Nanobody recognition of a steroid-binding protein from Kickxellaceae

The target is a steroid-binding protein from Kickxellaceae: MSSQKFTLRELQNYTGERKGERILLGLNGKVYDVSTGASFYGPGNGYSVFAGRDSTVGLARGSLLRSEMPGPGDAPTTMDRLSETEQKAALSWETRLKQKYPVVGVLVKESPEKEDQEEDQDEEPESS

The starting nanobody, numbered sequentially along its chain: EVQLVESGGGVVQPGGSLRLSCAASGFNLHFYPMSWVRQAPGKGPEWVSSIMPEIDYEMYADSVKGRFTISRDNSKNTLYLQMNSLRPEDTALYYCAKDRRGRGVLERSSQGTLVTVSS

A model of the two together, with the target as the first chain:
């Protein structure tokens, strides 16, 4: 089963705030469709902060602080960024989410912004 | 309206047990992270325990591990803290919260329930 690739910026579109929109979240580099868990992850609910986001740090720490989550231009959190205790917690969450929710993709790092890279794309030199 | 009402506190001897309750209304606590916090006289708030729904992941402060147990009863929309092997240093006002981490939670939205452990 081929996995779709999501940047964190793309993932942000899947919060369930629009009618018919799926609710997706990232954990340990994978993207889960948690739409059937809207009572947890849907707008205004207890885990809504994770909808459309990389939840790895938040679930590993039991934290709902948005400031602890990577932003849309950041790289997804890797397990080596976590303490050993946090890694164990993240793996426990991963085990449970895989049982309840389909994996629909993987998180990938966003390409660098193109302002400097695109300035000469029409003329085709890319520098710095 | 969201309300949290604690009960079950009282005076108990060292080594004793108490069970605290936190009755929630205005939301279904099953779907929210919930915490117990305590504040001893003359001290700041101290996070005690949290339960993270979905996997019911329980977390405890080191000072209470092995003695306290957090749980909930969804049919009664009630959170519990079972406190065993109580010590005088557990004396505090205990309250529950819809909360992020438990640590640094300073704003109480409920009355709390007083636990006094003394001989």
């Amino acid at each position: 089963m081929s996995s779709q690739k999501f940047t964190l910026r793309e993932l942000q579109n899947y919060t369930g705030e629009r009618k018919g929109e799926r609710i997706l979240l990232g954990l340990n580099g994978k993207v889960y469709d948690v739409s059937t868990g809207a009572s947890f992850y849907g707008p205004g609910n207890g885990y809504s902060v994770f909808a459309g986001r990389d939840s790895t740090v938040g679930l590993a720490r039991g934290s709902l602080l948005r400031s602890e989550m990577p932003g849309p231009g950041d790289a997804p959190t890797t397990m080596d960024r976590l303490s050993e205790t946090e890694q164990k917690a993240a793996l426990s969450w991963e085990t449970r989410l895989k049982q309840k929710y389909p994996v629909v993709g993987v998180l990938v790092k966003e390409s660098p912004e193109k302002e400097d890279q695109e300035e000469d794309q029409d003329e085709e030199p890319e520098s710095s | 309206e969201v309300q949290l009402v604690e009960s079950g506190g009282g005076v108990v001897q060292p080594g004793g047990s108490l069970r605290l309750s936190c009755a929630a209304s205005g939301f279904n606590l099953h779907f929210y992270p919930m915490s117990w916090v305590r504040q001893a006289p003359g001290k700041g708030p101290e996070w005690v325990s949290s339960i993270m729904p979905e996997i019911d992941y329980e977390m405890y402060a080191d000072s209470v591990k092995g003695r306290f147990t957090i749980s909930r009863d969804n049919s009664k929309n009630t959170l519990y803290l079972q406190m065993n092997s109580l010590r005088p240093e557990d004396t505090a006002l205990y309250y529950c919260a819809k909360d992020r981490r438990g640590r640094g939670v300073l704003e109480r939205s409920s009355q709390g329930t007083l636990v006094t452990v003394s001989s």

None of these binders has been made or assayed, and all structures and binding effects are predictions.

The first mutant, F31N, replaces a CDR1 phenylalanine that rests against Ser39 and Phe40 in a target helix. Predicted affinity decreases. Asn31 only grazes these residues and target Gly46, probably because a small polar amide covers the patch poorly. The starting design remains the parent, the best design so far, against which each mutant is judged.

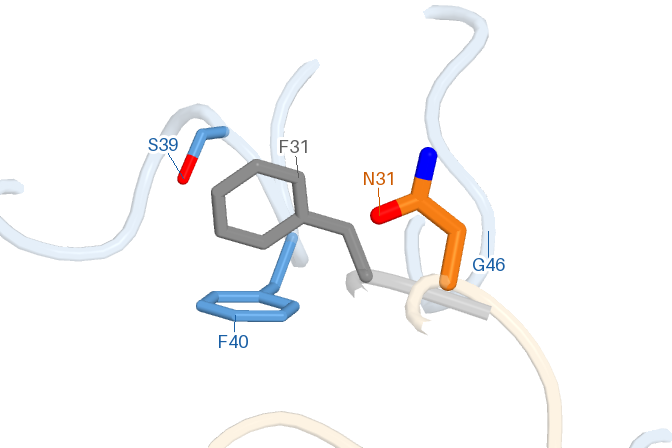
F31N beside target Ser39, Phe40 and Gly46, with the old side chain gray, the new one orange and the target blue. Only one of the repeated predictions is pictured each time, with dashes for its possible hydrogen bonds; the text follows the consensus of the predictions, so the two can differ.

E54A truncates a CDR2 glutamate that lies against target Phe40 and Trp93, hydrogen-bonds to Tyr41 and Tyr101, and forms a salt bridge with Lys100. The substitution is predicted to diminish binding greatly. No reliable pose emerges; presumably a methyl group gives up the polar interactions and offers little in return.

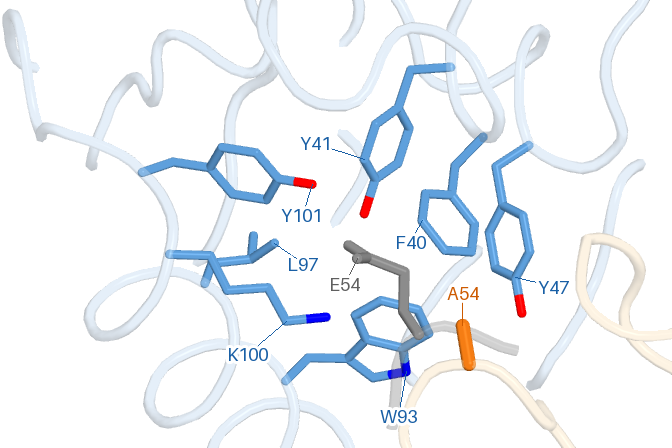
E54A among target Phe40, Tyr41, Trp93, Lys100 and Tyr101.

F31I+Y32W alters both Phe31 and its neighbor Tyr32, which contacts Asn45 and Gly46 in a target loop and hydrogen-bonds to the Gly44 backbone. Predicted affinity is essentially unchanged, and the parent stays. Both new residues keep the old packing partners. The hydrogen bond disappears, perhaps offset by the broader indole or by a new contact between binder Arg101 and target Leu65.

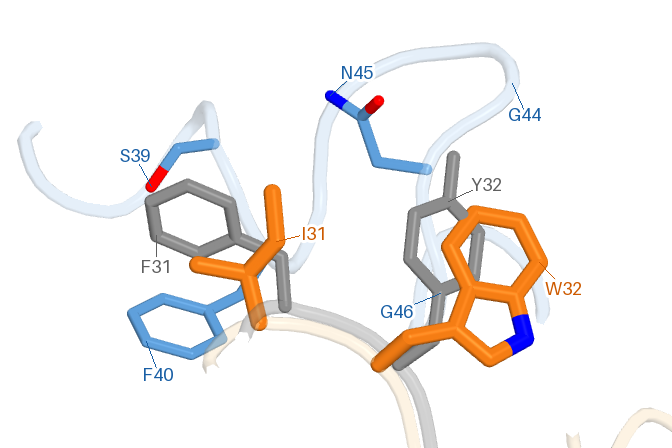
F31I+Y32W with target Ser39, Phe40, Gly44, Asn45 and Gly46.

P53G+E54Q neutralizes Glu54 and removes the ring of Pro53, a residue that meets target Tyr47 through both packing and a backbone hydrogen bond. The mutant is expected to bind about as well as the parent and is not retained. In a shifted pose, Gly53 keeps its hydrogen bond, Gln54 keeps only target Phe40 and Tyr41, and binder Met52 reaches target Phe50. The salt bridge thus seems dispensable when the interface can rearrange.

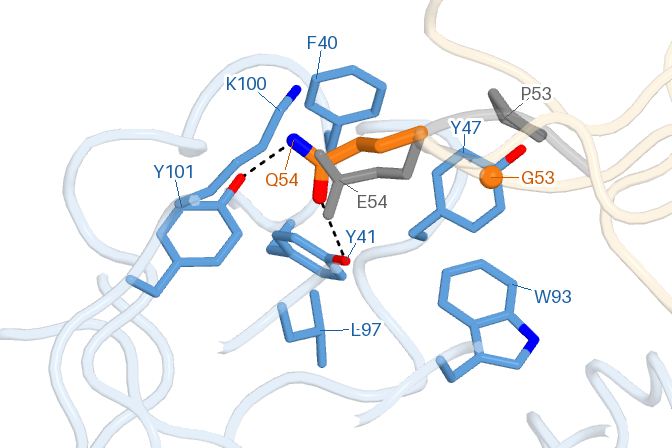
P53G+E54Q near target Phe40, Tyr41, Tyr47 and Lys100.

E54P exchanges the same glutamate, with its polar links to target Tyr41, Lys100 and Tyr101, for proline. This is predicted to boost binding, and the mutant becomes the parent. The pose shifts, seating Pro54 against target Phe40, Trp93 and Arg96. Binder Ile55 gains target Ser92, while binder Pro53 loses its packing against Phe40 and Tyr47. A compact nonpolar ring plausibly suits these aromatic neighbors while stiffening CDR2.

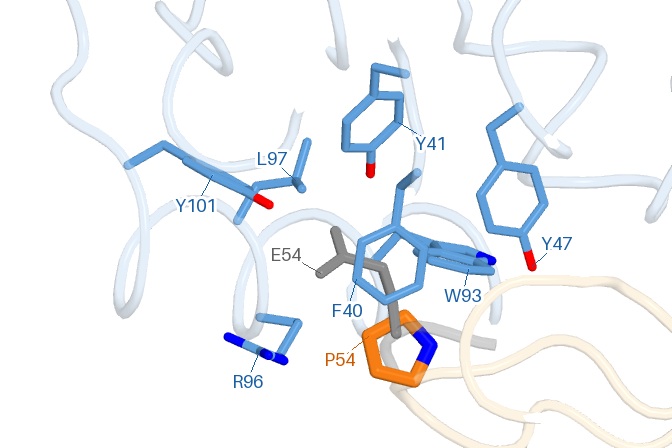
E54P among target Phe40, Tyr41, Trp93 and Arg96.

H30A+I55V shortens His30 in CDR1, which touches target Phe40, and Ile55 in CDR2, which lies along Ser92, Trp93 and Arg96 of a target helix. Predicted affinity decreases sharply. Ala30 scarcely reaches Phe40 and Val55 loses Ser92, although binder Pro53 regains Phe40. Reduced packing is the likely cause, but the two substitutions cannot be weighed separately.

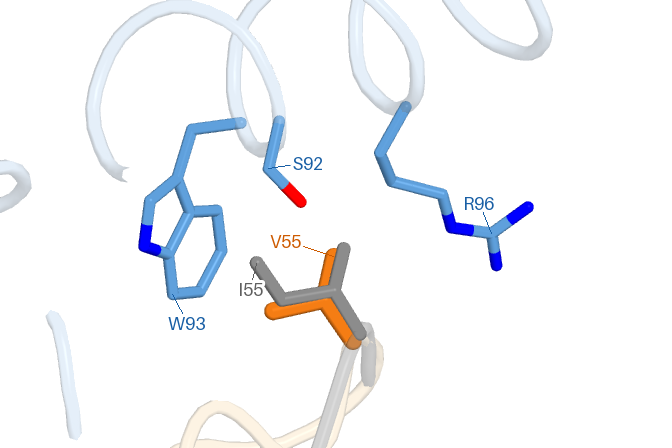
I55V against target Ser92, Trp93 and Arg96.

M59D puts aspartate in place of a CDR2 methionine that leans on Gly62 in a target loop. The mutant is expected to be a much weaker binder and cannot be placed with confidence. A carboxylate may be costly to strip of water so close to the target backbone.

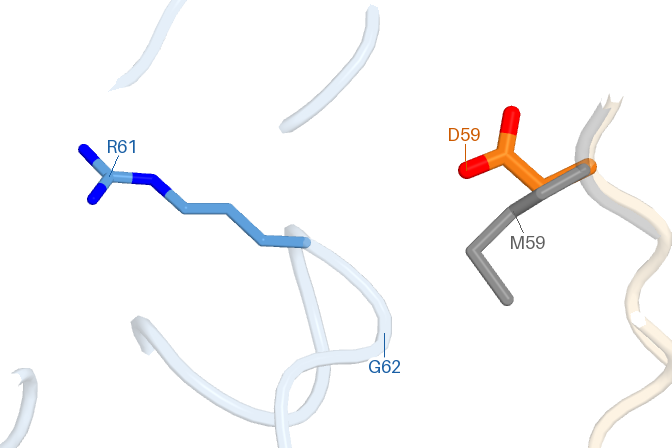
M59D, laid onto the parent's pose, near target Arg61 and Gly62.

F31I, now alone, removes the aromatic ring that covers target Ser39 and Phe40. It is predicted to diminish binding substantially. Ile31 holds Phe40 but loses Ser39. Isoleucine reached both in the earlier double mutant, so its tolerance there may have depended on Trp32 or on the pose that preceded Pro54.

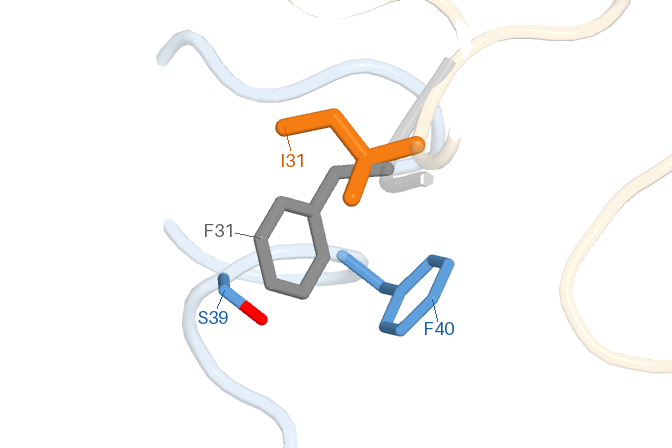
F31I beside target Ser39 and Phe40.

P54W introduces tryptophan where proline nestles among target Phe40, Trp93 and Arg96. Predicted affinity decreases steeply, and the bound arrangement becomes uncertain. The indole is probably too large for the site, and the loop also loses proline's constraint.

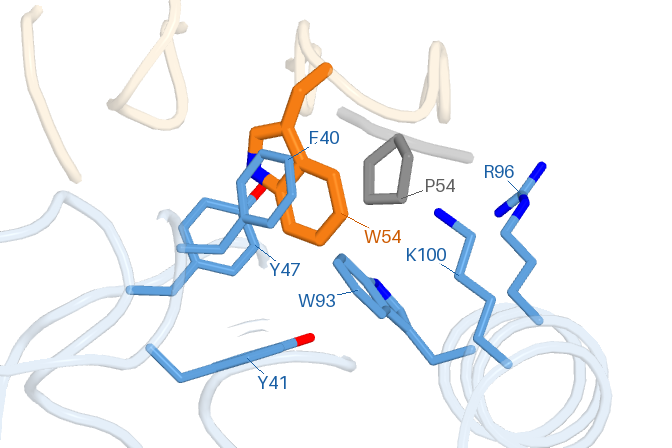
P54W among target Phe40, Tyr47, Trp93 and Arg96.

P33M replaces a CDR1 proline that, in this parent, contacts target Tyr47. Predicted affinity increases, and the substitution is carried forward. Met33 lies instead against target Gly62 and Leu64, and binder Arg101 picks up target Leu65. The longer, flexible side chain appears well suited to reaching this leucine-bearing loop.

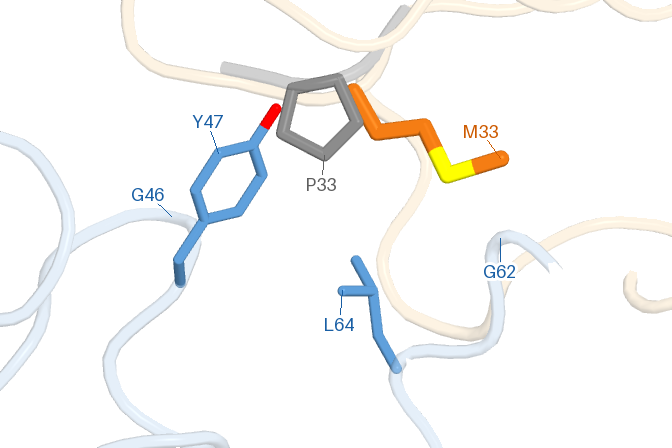
P33M with target Gly46, Tyr47, Gly62 and Leu64.

H30P+M33H changes the histidine on target Phe40 and the methionine on target Gly62 and Leu64. The result is expected to be a weaker binder. Pro30 merely brushes Phe40, and His33 retains only Leu64. Either loss could contribute, as could a proline-induced change in the shape of CDR1.

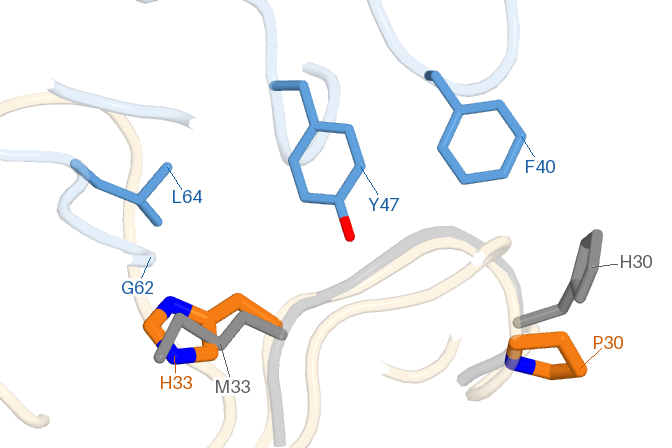
H30P+M33H with target Phe40, Tyr47, Gly62 and Leu64.

I55V+R100L trims the isoleucine on target Ser92, Trp93 and Arg96 and replaces a CDR3 arginine at the fringe of target Leu64. The pair is predicted to diminish binding severely. Val55 again loses Ser92, Leu100 finds no lasting partner, and binder Arg101 leaves target Leu65. Both Val55 mutants fare badly, which suggests that isoleucine's extra carbon matters, though neither isolates it.

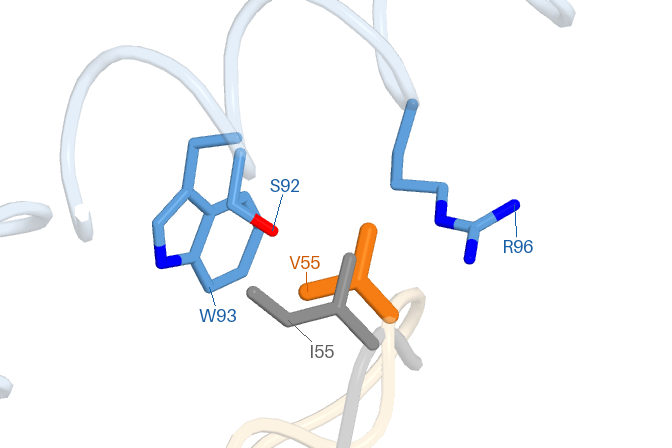
I55V alongside target Ser92, Trp93 and Arg96.

D99I substitutes a hydrophobic residue for a CDR3 aspartate that only skims target Leu64. Predicted affinity holds about level, and the parent is kept. Ile99 settles against Leu64 and binder Tyr57 gains target Gly62, but binder Arg101 loses target Leu65. The gains and the loss may cancel.

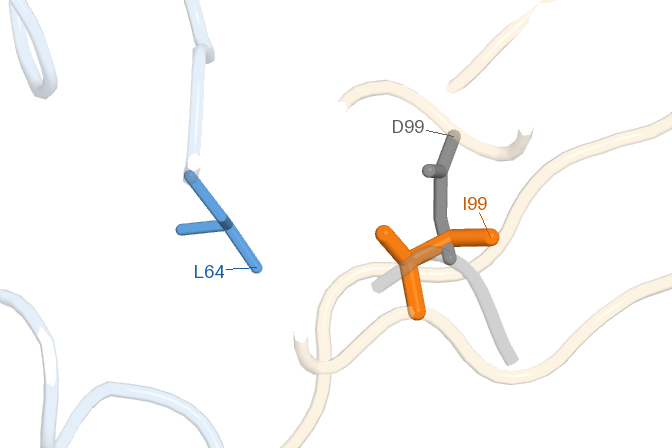
D99I next to target Leu64.

M52F+Y57F alters two CDR2 residues. Met52 sits among target Tyr47, Gly62 and Trp93, while Tyr57 touches target Ala89 and hydrogen-bonds to the backbone of target Ala60. The mutant is expected to be a far weaker binder, and no dependable pose is found. A rigid ring may crowd position 52, and Phe57 lacks the hydroxyl for the hydrogen bond; either could be responsible.

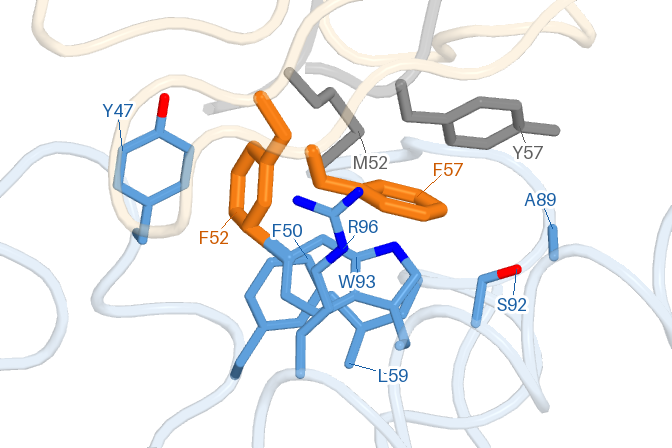
M52F+Y57F among target Tyr47, Phe50, Ala89 and Trp93.

P54V tries a similarly sized side chain in place of the proline on target Phe40, Trp93 and Arg96. Predicted affinity decreases greatly, leaving the pose unresolved. Being small and nonpolar is apparently not enough here, which points to proline's ring shape or backbone constraint.

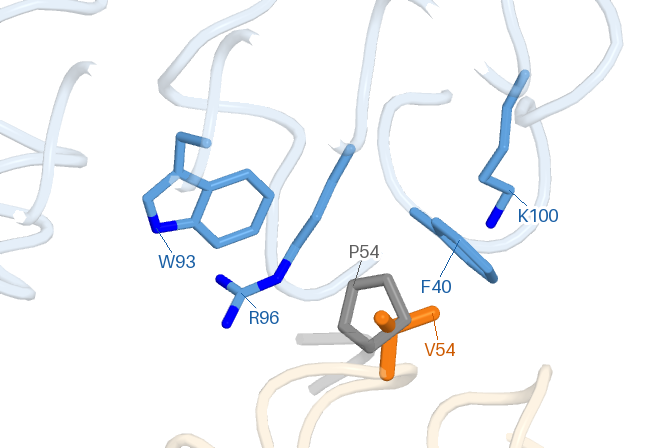
P54V near target Phe40, Trp93, Arg96 and Lys100.

Y32N+M59L replaces the tyrosine resting on target Gly46 and the methionine resting on target Gly62. Together they are predicted to boost binding, and both pass into the parent. Asn32 makes only glancing contact with target Gly46 and Tyr47, as does Leu59 with target Arg61 and Gly62. These lighter contacts do not explain the gain, and neither substitution can be credited alone.

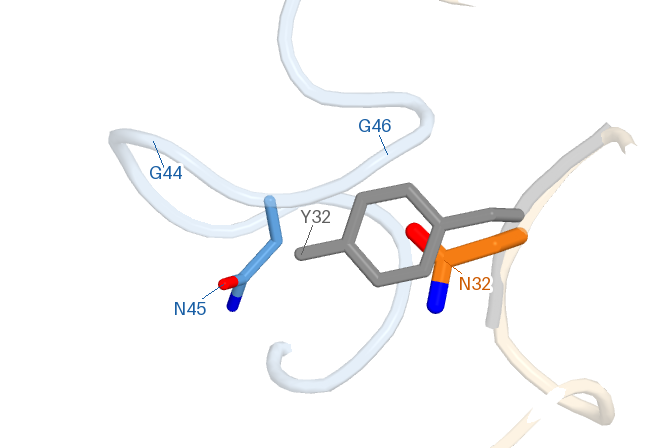
Y32N beside target Gly44, Asn45 and Gly46.

M52Y places tyrosine where methionine fits among target Tyr47, Gly62 and Trp93. A much weaker binder is expected, with no well-defined pose. Together with the Phe52 double mutant, this suggests that the site accommodates a slender, flexible chain better than an aromatic ring.

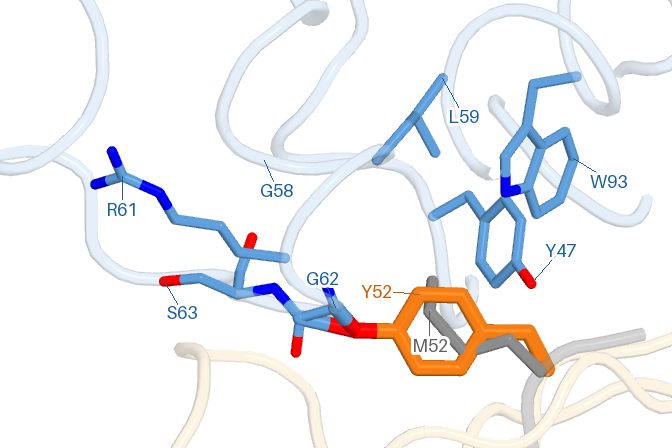
M52Y among target Tyr47, Leu59, Gly62 and Trp93.

P54Y exchanges the proline against target Phe40, Trp93 and Arg96 for tyrosine. It is predicted to diminish binding sharply, and the complex cannot be modelled reliably. As with tryptophan, added bulk and a looser backbone probably outweigh any aromatic stacking.

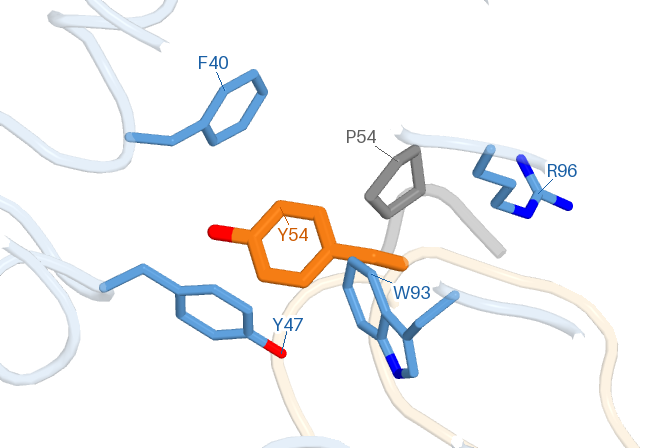
P54Y with target Phe40, Tyr47, Trp93 and Arg96.

The best design of the series, Y32N+P33M+E54P+M59L, is expected to be a far stronger binder than the starting nanobody, and its interface is modelled with confidence.

Its sequence: EVQLVESGGGVVQPGGSLRLSCAASGFNLHFNMMSWVRQAPGKGPEWVSSIMPPIDYELYADSVKGRFTISRDNSKNTLYLQMNSLRPEDTALYYCAKDRRGRGVLERSSQGTLVTVSS

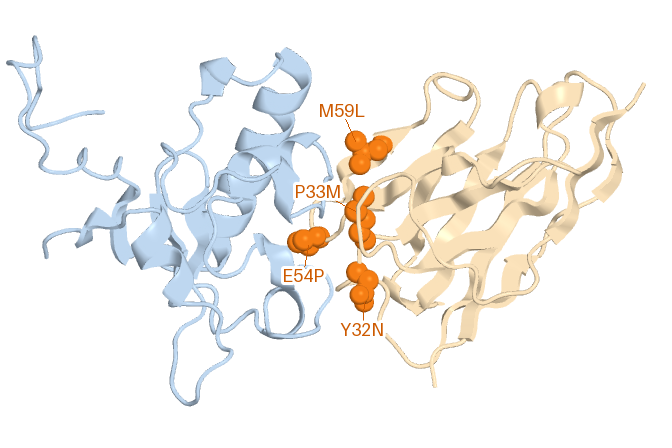
The final complex, with the target pale blue, the binder pale orange and side chains that differ from the start as orange spheres.

Against this target, the predictions favor a closely fitted, largely nonpolar CDR2. Flexible Met52 lies among target Tyr47, Gly62 and Trp93, Pro54 meets target Phe40, Trp93 and Arg96, and Ile55 extends along the helix to target Ser92. Hydrogen bonds run from the binder's Pro53 backbone to target Tyr47 and from its Tyr57 to the target Ala60 backbone. In CDR1, the favored residues are the rings of His30 and Phe31 over target Phe40, and a long nonpolar Met33 against target Gly62 and Leu64. Binder Arg101 and Arg103 add hydrogen bonds to the target backbone at Leu64 and Arg61, respectively.

The predictions disfavor aromatic rings at binder position 52, aspartate at 59, and alanine, valine, tryptophan or tyrosine at 54. Smaller side chains at 31 are risky, and paired substitutions suggest the same for 30 and 55. Asn32 and Leu59 are favored together despite their light contact, so the need for a close fit appears greatest where the binder meets target Phe40, Tyr47 and Trp93.